A phenylalanine wedged between a lysine and a glutamate at the end of a helix marks this site on cytidylate kinase from a Candidatus Woesearchaeota archaeon. The binder is a 75-residue, three-helix minibinder. Every structure and every shift in binding described here is computed, and none is confirmed by measurement.

Target: MIITISGDAGSGKSTVAEIVSKKLKYKHYSVGDFMRIISRKRGLTLLQVSELAEKDESIDEELDDMQIELGKFEDHFVLDSRLGFHFVPKSLKVFLKVDVKEAAKRIFNHKRRLEEENKTLEATLENIKKRKKSELHRYKKYYNLNPYDKKNYDLVIDTTNNIAEQTADEIIKAVKNNK

Starting binder: QDELEELFRRLLEELREEAPDDPRAYRIYLLFELLWEKMQESEELNEEERRRFFRRMAEMLIEFLEEFRRARKRQ

The predicted pose of the binder on its target:
Amino acid sequence: MIITISGDAGSGKSTVAEIVSKKLKYKHYSVGDFMRIISRKRGLTLLQVSELAEKDESIDEELDDMQIELGKFEDHFVLDSRLGFHFVPKSLKVFLKVDVKEAAKRIFNHKRRLEEENKTLEATLENIKKRKKSELHRYKKYYNLNPYDKKNYDLVIDTTNNIAEQTADEIIKAVKNNK
Amino acid sequence: QDELEELFRRLLEELREEAPDDPRAYRIYLLFELLWEKMQESEELNEEERRRFFRRMAEMLIEFLEEFRRARKRQ
Repeated sequence: MIITISGDAGSGKSTVAEIVSKKLKYKHYSVGDFMRIISRKRGLTLLQVSELAEKDESIDEELDDMQIELGKFEDHFVLDSRLGFHFVPKSLKVFLKVDVKEAAKRIFNHKRRLEEENKTLEATLENIKKRKKSELHRYKKYYNLNPYDKKNYDLVIDTTNNIAEQTADEIIKAVKNNK
Repeated sequence: QDELEELFRRLLEELREEAPDDPRAYRIYLLFELLWEKMQESEELNEEERRRFFRRMAEMLIEFLEEFRRARKRQ
């Protein structure tokens, strides 16, 4: 079975995906993995590829195509990707939601551990909302998609009051029951 | 074991040599590079699992290269 995991900013998507993959003995892929390969093959840093992707549709096309091809060649993996549900349509499609105030707390606390101290909790909250609006506009324009529409997914889990392990266990239970 | 890894490396090199001329070959090359990196990052693979990985990868590359070359002969 293939599992695609999308979610709100601050939902713990990457951590949950890692836990699920380890417990199922599945491989774990993320958009970051694809970006690193593209970066290496183009002779660019990750920052340079990210900046280029804002201006050059070919980066997004490579990312999209790699996800499509991964779904054709591989099985028994977790894909940590916002648009993975679309590019790997035969997957079990999971969305991790989180209350925006809790997301802001998680992101703010994480940034303080990384010593990025130039933002407040209120600024973090506003940035989450602003990024989501910008992303929705871009996804609609370029893909005619809304990845936040819960109708796209087989399983929607509210992570607001969960630790990552609890969320991962819900996904694993759904995998075992959805045979 | 070393034979399957060597076969995979040779097949990947064949694909890499064709990648500059064909966007489809380039995308497949990127994918197999990713899959290989993911296997190498796994500290938990034993020798049998590693061998199964390379067998699977080589089989997929052979199938792709055969299909790819057949299509090019039609041009």

Each variant changes the current lead, initially the starting binder, and is compared with it.

Q: Binder Phe32 grazes target Phe73, and binder Glu33 forms salt bridges with target Arg40 and Lys41. Is F32H+E33M predicted to be a better binder?

A: No, a poorer one, and the lead stands. No reliable bound structure emerges. Removing an acid from beside basic target residues may hurt, but the histidine could also be responsible.

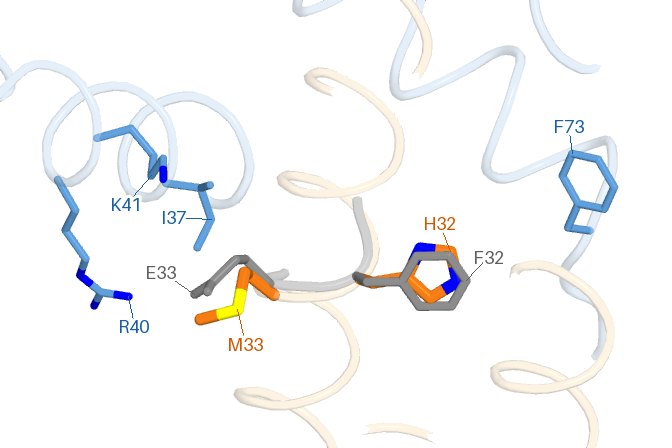
F32H+E33M near target Arg40, Lys41 and Phe73, with old side chains gray, new ones orange and target residues blue. Each close-up shows one of several predicted models, with close polar atoms joined by dashes; the discussion ignores those that don't recur across predictions.

Q: Binder Leu35, on the second helix, rests against target Tyr29 and Glu74, while binder Lys73 makes no lasting contact. Would you expect L35M+K73R to destabilise the complex?

A: No, it is predicted to be stabilised, and both changes carry forward. Met35 also reaches target Leu70, and binder Arg24 gains a salt bridge to target Glu69. Arg73 stays clear of the interface, so the longer, flexible methionine is the likelier contributor.

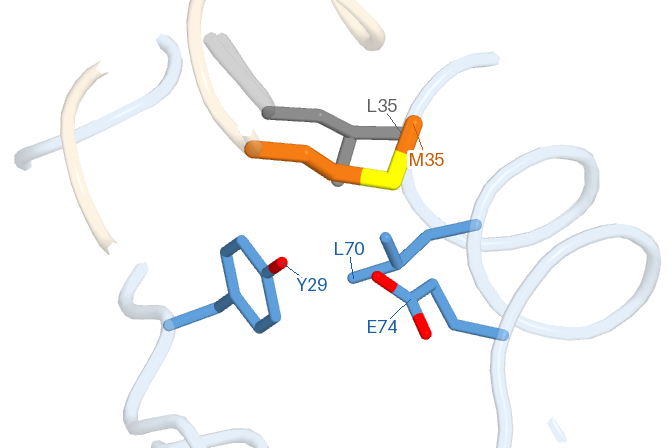
L35M with target Tyr29, Leu70 and Glu74.

Q: Binder Glu33 pairs with target Lys41, and binder Leu34 nestles among target Tyr29, Asp33, Phe34 and Ile37. Is E33Q+L34V likely to make the binder stickier?

A: No, it is predicted to be less sticky, so the lead is unchanged. Gln33 touches target Ile37 and hydrogen-bonds to Lys41, while Val34 keeps leucine's neighbours. The lost charge pairing or valine's shorter reach could explain it.

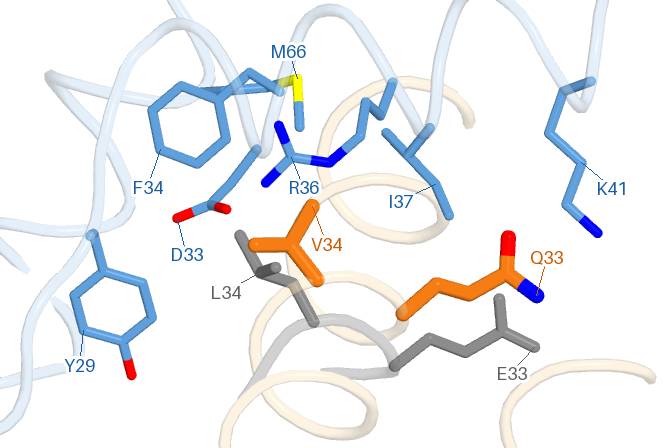
E33Q+L34V among target Tyr29, Phe34, Ile37 and Lys41.

Q: Binder Phe32 leans on target Phe73. Binder Lys38 touches target Tyr29, pairs with Asp33 and hydrogen-bonds to the His28 backbone. With F32I+K38M, is binding predicted to drop?

A: Yes, steeply, and the variant is discarded. Its position on the target is uncertain. Methionine cannot make lysine's polar bonds and isoleucine has no aromatic ring, so either loss may matter.

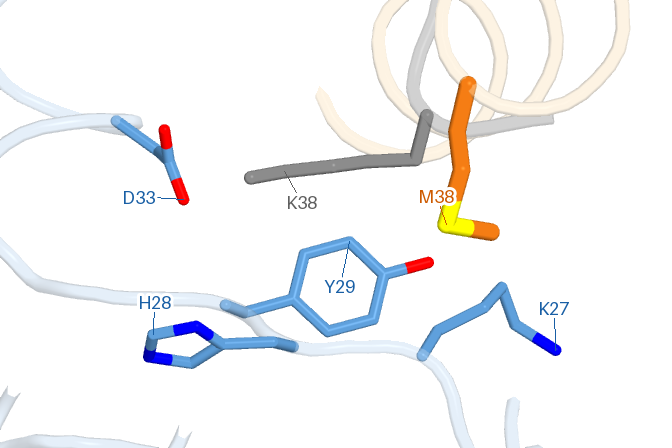
K38M, overlaid on the earlier design's pose, with target His28, Tyr29 and Asp33.

Q: Binder Leu45, in a loop, has no regular partner, and binder Met60, on the third helix, lies against target Phe73. After L45F+M60Q, how well is the binder expected to bind?

A: Probably better than before, making this the current lead. Phe45 lies along target Lys25 and Lys27, whose long carbon stems can suit a ring. Gln60 still touches Phe73 and adds a hydrogen bond to its backbone. Binder Glu49 and Phe53 also engage target Lys25 and Lys27, respectively. The broader interface plausibly explains the gain.

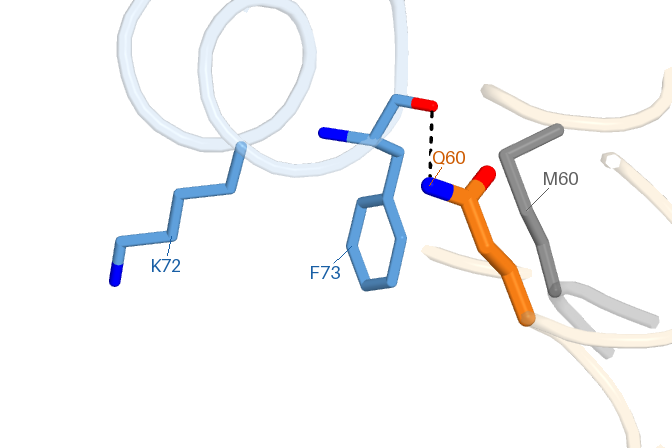
M60Q beside target Lys72 and Phe73.

Q: Binder Ile28 sits against target Glu69 and Phe73. Is the I28L version predicted to bind better than the current lead?

A: No, they are on par, and Ile28 stays. Leucine touches the same residues, suggesting that either shape of nonpolar side chain fits.

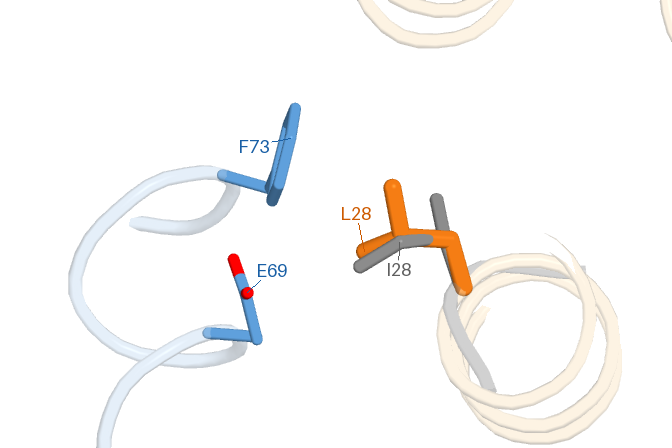
I28L with target Glu69 and Phe73.

Q: Binder Met35 touches target Leu70 and Glu74. Binder Lys38 contacts target Lys27, Tyr29 and the His28 backbone, and pairs with Asp33, but lies near the like-charged Arg36. Binder Arg52 has no stable contact. Would you expect M35R+K38N+R52A to destabilise the complex?

A: No, the prediction is a more stable complex, and all three changes are kept. Arg35 lies against target Tyr29 and Leu70, forms a salt bridge with Glu74 and makes a backbone hydrogen bond with Lys27. Asn38 gives up the Asp33 pairing but keeps the His28 bond and hydrogen-bonds to Lys27. Ala52 remains uninvolved. New polar bonds and less repulsion from Arg36 may both help.

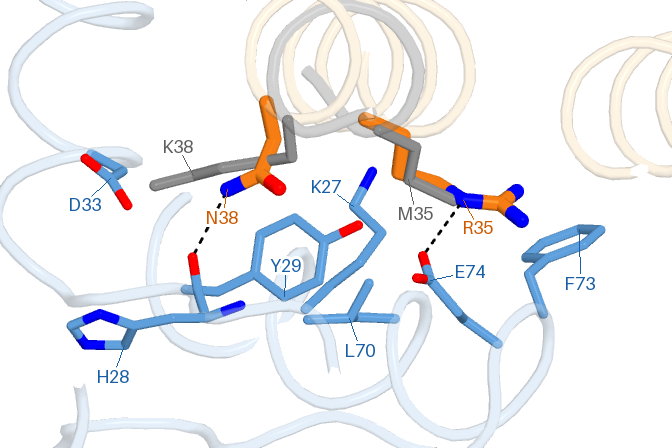
M35R+K38N with target Lys27, His28, Tyr29, Leu70 and Glu74.

Q: Binder Arg24 and Glu37 form salt bridges with target Glu69 and Arg40, respectively, while binder Arg56 has no consistent partner. Is R24M+E37R+R56M likely to make the binder stickier?

A: No, it is modelled as far less sticky and is set aside. No trustworthy pose is found. Neither salt bridge can survive, and Arg37 would put positive charge near target arginines, a possible source of repulsion.

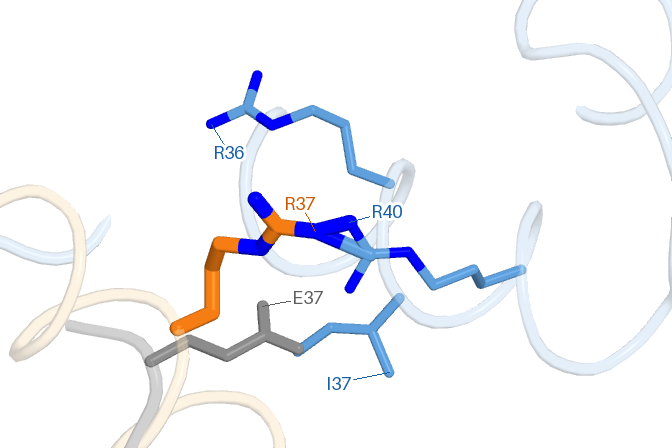
E37R near target Arg36, Ile37 and Arg40.

Q: Binder Leu30 touches target Lys41 and Met66, binder Arg35 links to target Lys27, Tyr29, Leu70 and Glu74, and binder Glu37 pairs with target Arg40. With L30I+R35I+E37S, is binding predicted to drop?

A: Yes, by a wide margin, so the lead holds. Ile30 keeps its neighbours and adds target Ile37, but Ser37 loses touch with the target. Ile35 retains only nonpolar contact with Leu70 and Glu74. The lost polar bonds probably outweigh the added packing.

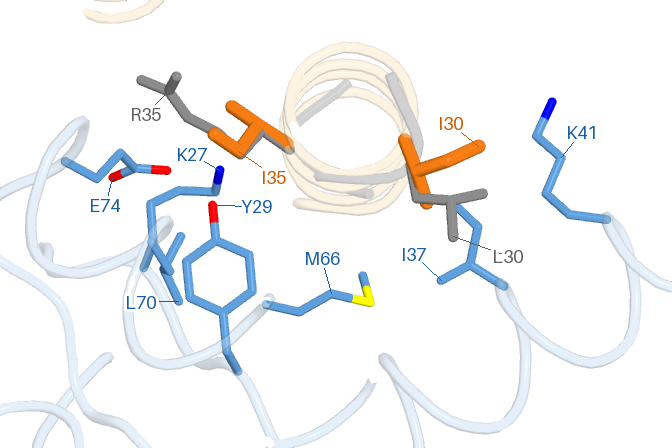
L30I+R35I with target Tyr29, Lys41, Met66, Leu70 and Glu74.

Q: Binder Tyr26 brushes target Lys41 and Glu62, binder Leu30 meets target Lys41 and Met66, and binder Glu37 pairs with target Arg40. After Y26F+L30F+E37H, how well is the binder expected to bind?

A: Probably much less well, and nothing is kept. Without a dependable bound structure, contacts cannot show which change is responsible.

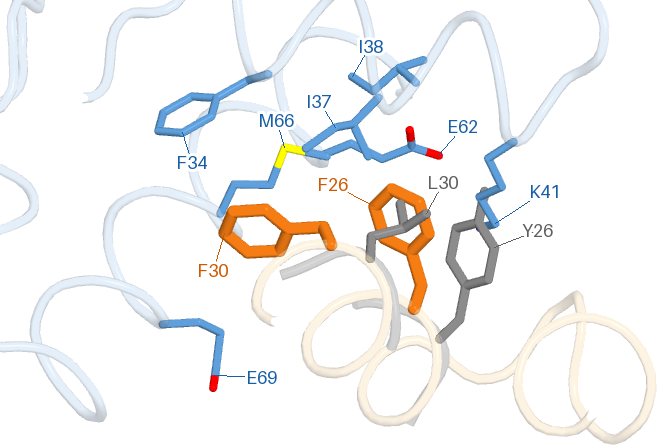
Y26F+L30F near target Ile37, Lys41, Glu62 and Met66.

Q: From the same contacts, binder Leu30 with target Lys41 and Met66 and binder Glu37 with target Arg40, is L30Y+E37L predicted to give a better binder?

A: No, about an equal one, and the lead remains. Tyr30 touches target Ile37 and Lys41, while Leu37 only skims Ile37 and Arg40. Binder Tyr29 and Glu33 lose their bonds to Lys41, but binder Arg27 gains a salt bridge to target Glu69, perhaps compensating. So neither a ring at position 30 nor a missing acid at 37 seems sufficient to explain the earlier losses.

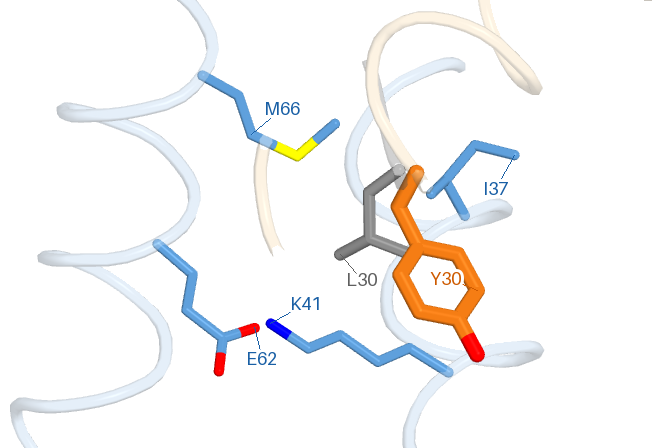
L30Y with target Ile37, Lys41 and Met66.

Q: Binder Ile28 contacts target Glu69 and Phe73. Would you expect I28N to destabilise the complex?

A: Yes, it is predicted to be greatly destabilised, and Ile28 is retained. The binder has no convincing placement. Since leucine is tolerated, the position probably needs a nonpolar surface against Phe73, which asparagine's amide cannot supply.

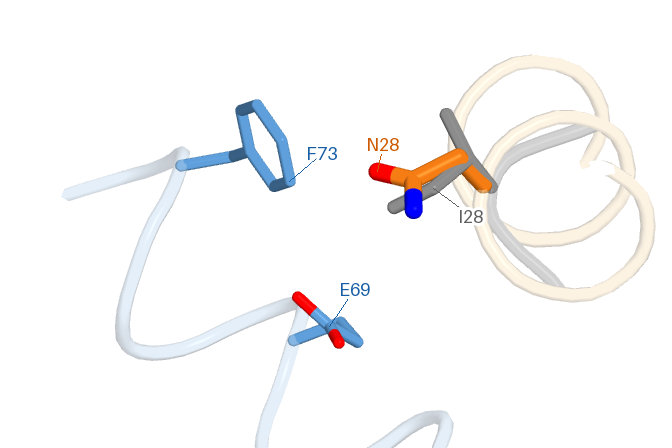
I28N, overlaid on the earlier design's pose, with target Glu69 and Phe73.

Q: Binder Leu30 touches target Lys41 and Met66, and binder Leu34 sits among target Tyr29, Asp33, Phe34 and Met66. Is L30F+L34W likely to make the binder stickier?

A: No, much less sticky by prediction, so both leucines stay. The bound arrangement is unresolved. Tryptophan may overfill the space at 34, though L30F features in another large loss and cannot be excluded.

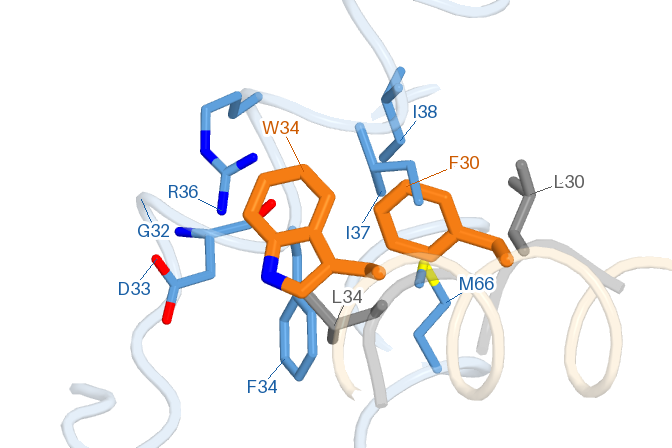
L30F+L34W, overlaid on the earlier design's pose, near target Asp33, Phe34, Ile37 and Met66.

Q: Binder Glu44, in a loop, rests against target Lys22. With E44L, is binding predicted to drop?

A: No, it is predicted to rise, and this becomes the current lead. Leu44 still touches Lys22. Binder Met39 gains contact with target Lys27, while binder Leu31 leaves target Phe73. The glutamate makes no salt bridge here, so leucine may simply suit the lysine's carbon stem better.

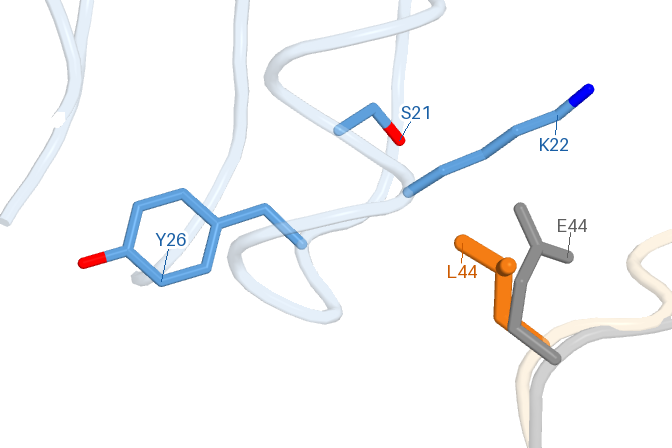
E44L near target Ser21, Lys22 and Tyr26.

Q: Binder Leu31 lies against target Glu69 and Leu70, and binder Glu49 pairs with target Lys25. After L31E+E49W, how well is the binder expected to bind?

A: Probably far less well, leaving the lead in place. No credible complex results. Glu31 would bring negative charge against a leucine and another glutamate, and Trp49 cannot form a salt bridge, so both are suspect.

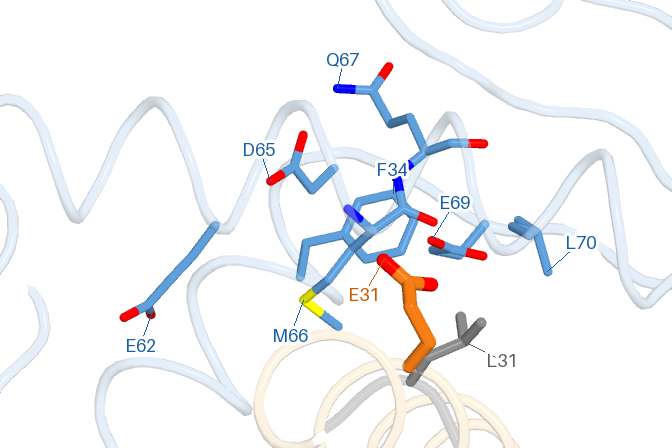
L31E, overlaid on the earlier design's pose, near target Met66, Glu69 and Leu70.

Q: Binder Arg35 bonds to target Lys27 and Glu74 and touches Tyr29 and Leu70. Binder Gln60 touches target Phe73 and hydrogen-bonds to its backbone. Is R35I+Q60L predicted to be a better binder?

A: No, a far poorer one, and it is dropped. Ile35 still meets Tyr29, Leu70 and Glu74, and Leu60 still meets Phe73, but their polar bonds vanish. Nonpolar contact alone apparently cannot replace them.

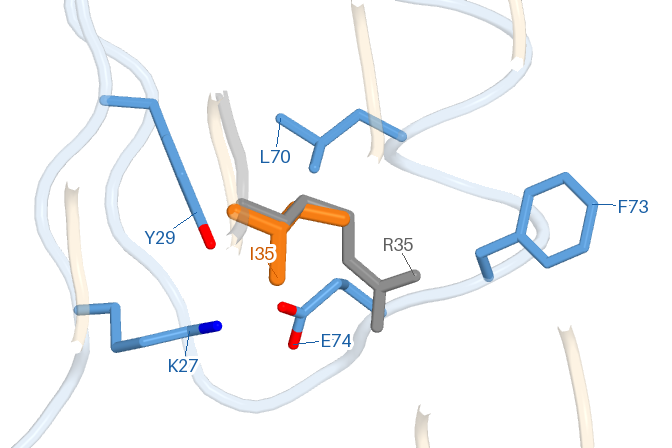
R35I with target Lys27, Tyr29, Leu70 and Glu74.

Q: Binder Arg16, Glu41 and Phe64, one on each helix, make no persistent target contact. Would you expect R16Q+E41R+F64V to destabilise the complex?

A: No, predicted stability stays about the same, and the lead is kept. Gln16 grazes target Lys41, Arg41 grazes target Asp33, and Val64 touches target Phe73. Binder Tyr29 and Glu33 lose their bonds to Lys41, so gains and losses may cancel.

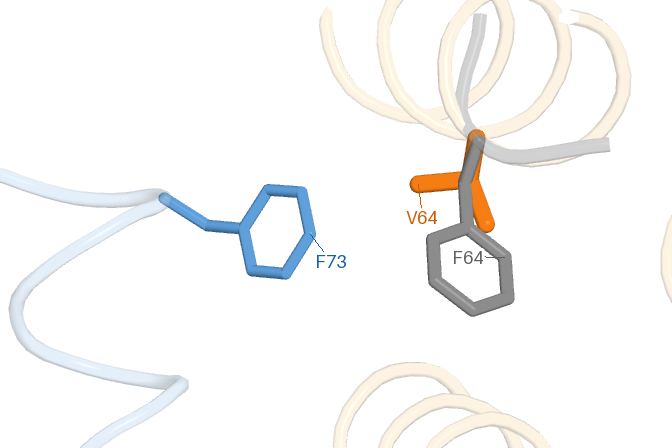
F64V beside target Phe73.

The best design overall is the E44L variant, carrying L35R+K38N+E44L+L45F+R52A+M60Q+K73R relative to the start. It is predicted to bind far better than the starting binder, with a confidently modelled interface.

Final binder: QDELEELFRRLLEELREEAPDDPRAYRIYLLFELRWENMQESELFNEEERRAFFRRMAEQLIEFLEEFRRARRRQ

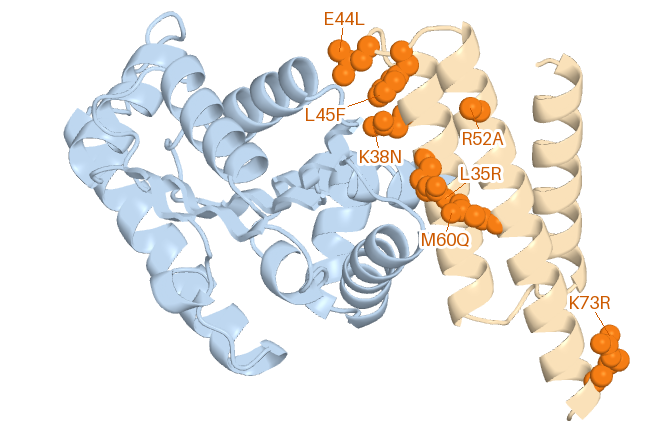
The final complex, with the target pale blue, the binder pale orange and side chains that differ from the start as orange spheres.

The predictions favor a nonpolar core on the binder's second helix: isoleucine or leucine at 28 and phenylalanine at 32 against target Phe73, Leu31 against target Leu70, and Leu34 against target Tyr29 and Phe34. Around it they favor polar partners: Arg35 for target Glu74, Asn38 for the His28 backbone and Gln60 for the Phe73 backbone. Binder Arg24, Glu33 and Glu49 complement target Glu69, Lys41 and Lys25, respectively. In the binder's loop, nonpolar Leu44 and Phe45 suit target Lys22, Lys25 and Lys27. Binder positions 30 and 37 allow some latitude, although most variants changing them fare poorly.

The clearest thing to avoid is asparagine at binder position 28. With less certainty, because they are tested alongside other changes, the predictions also disfavor an acid at 31, a neutral residue at 33, valine or tryptophan at 34, arginine at 37, and purely nonpolar replacements for the polar side chains at 35, 38 and 60.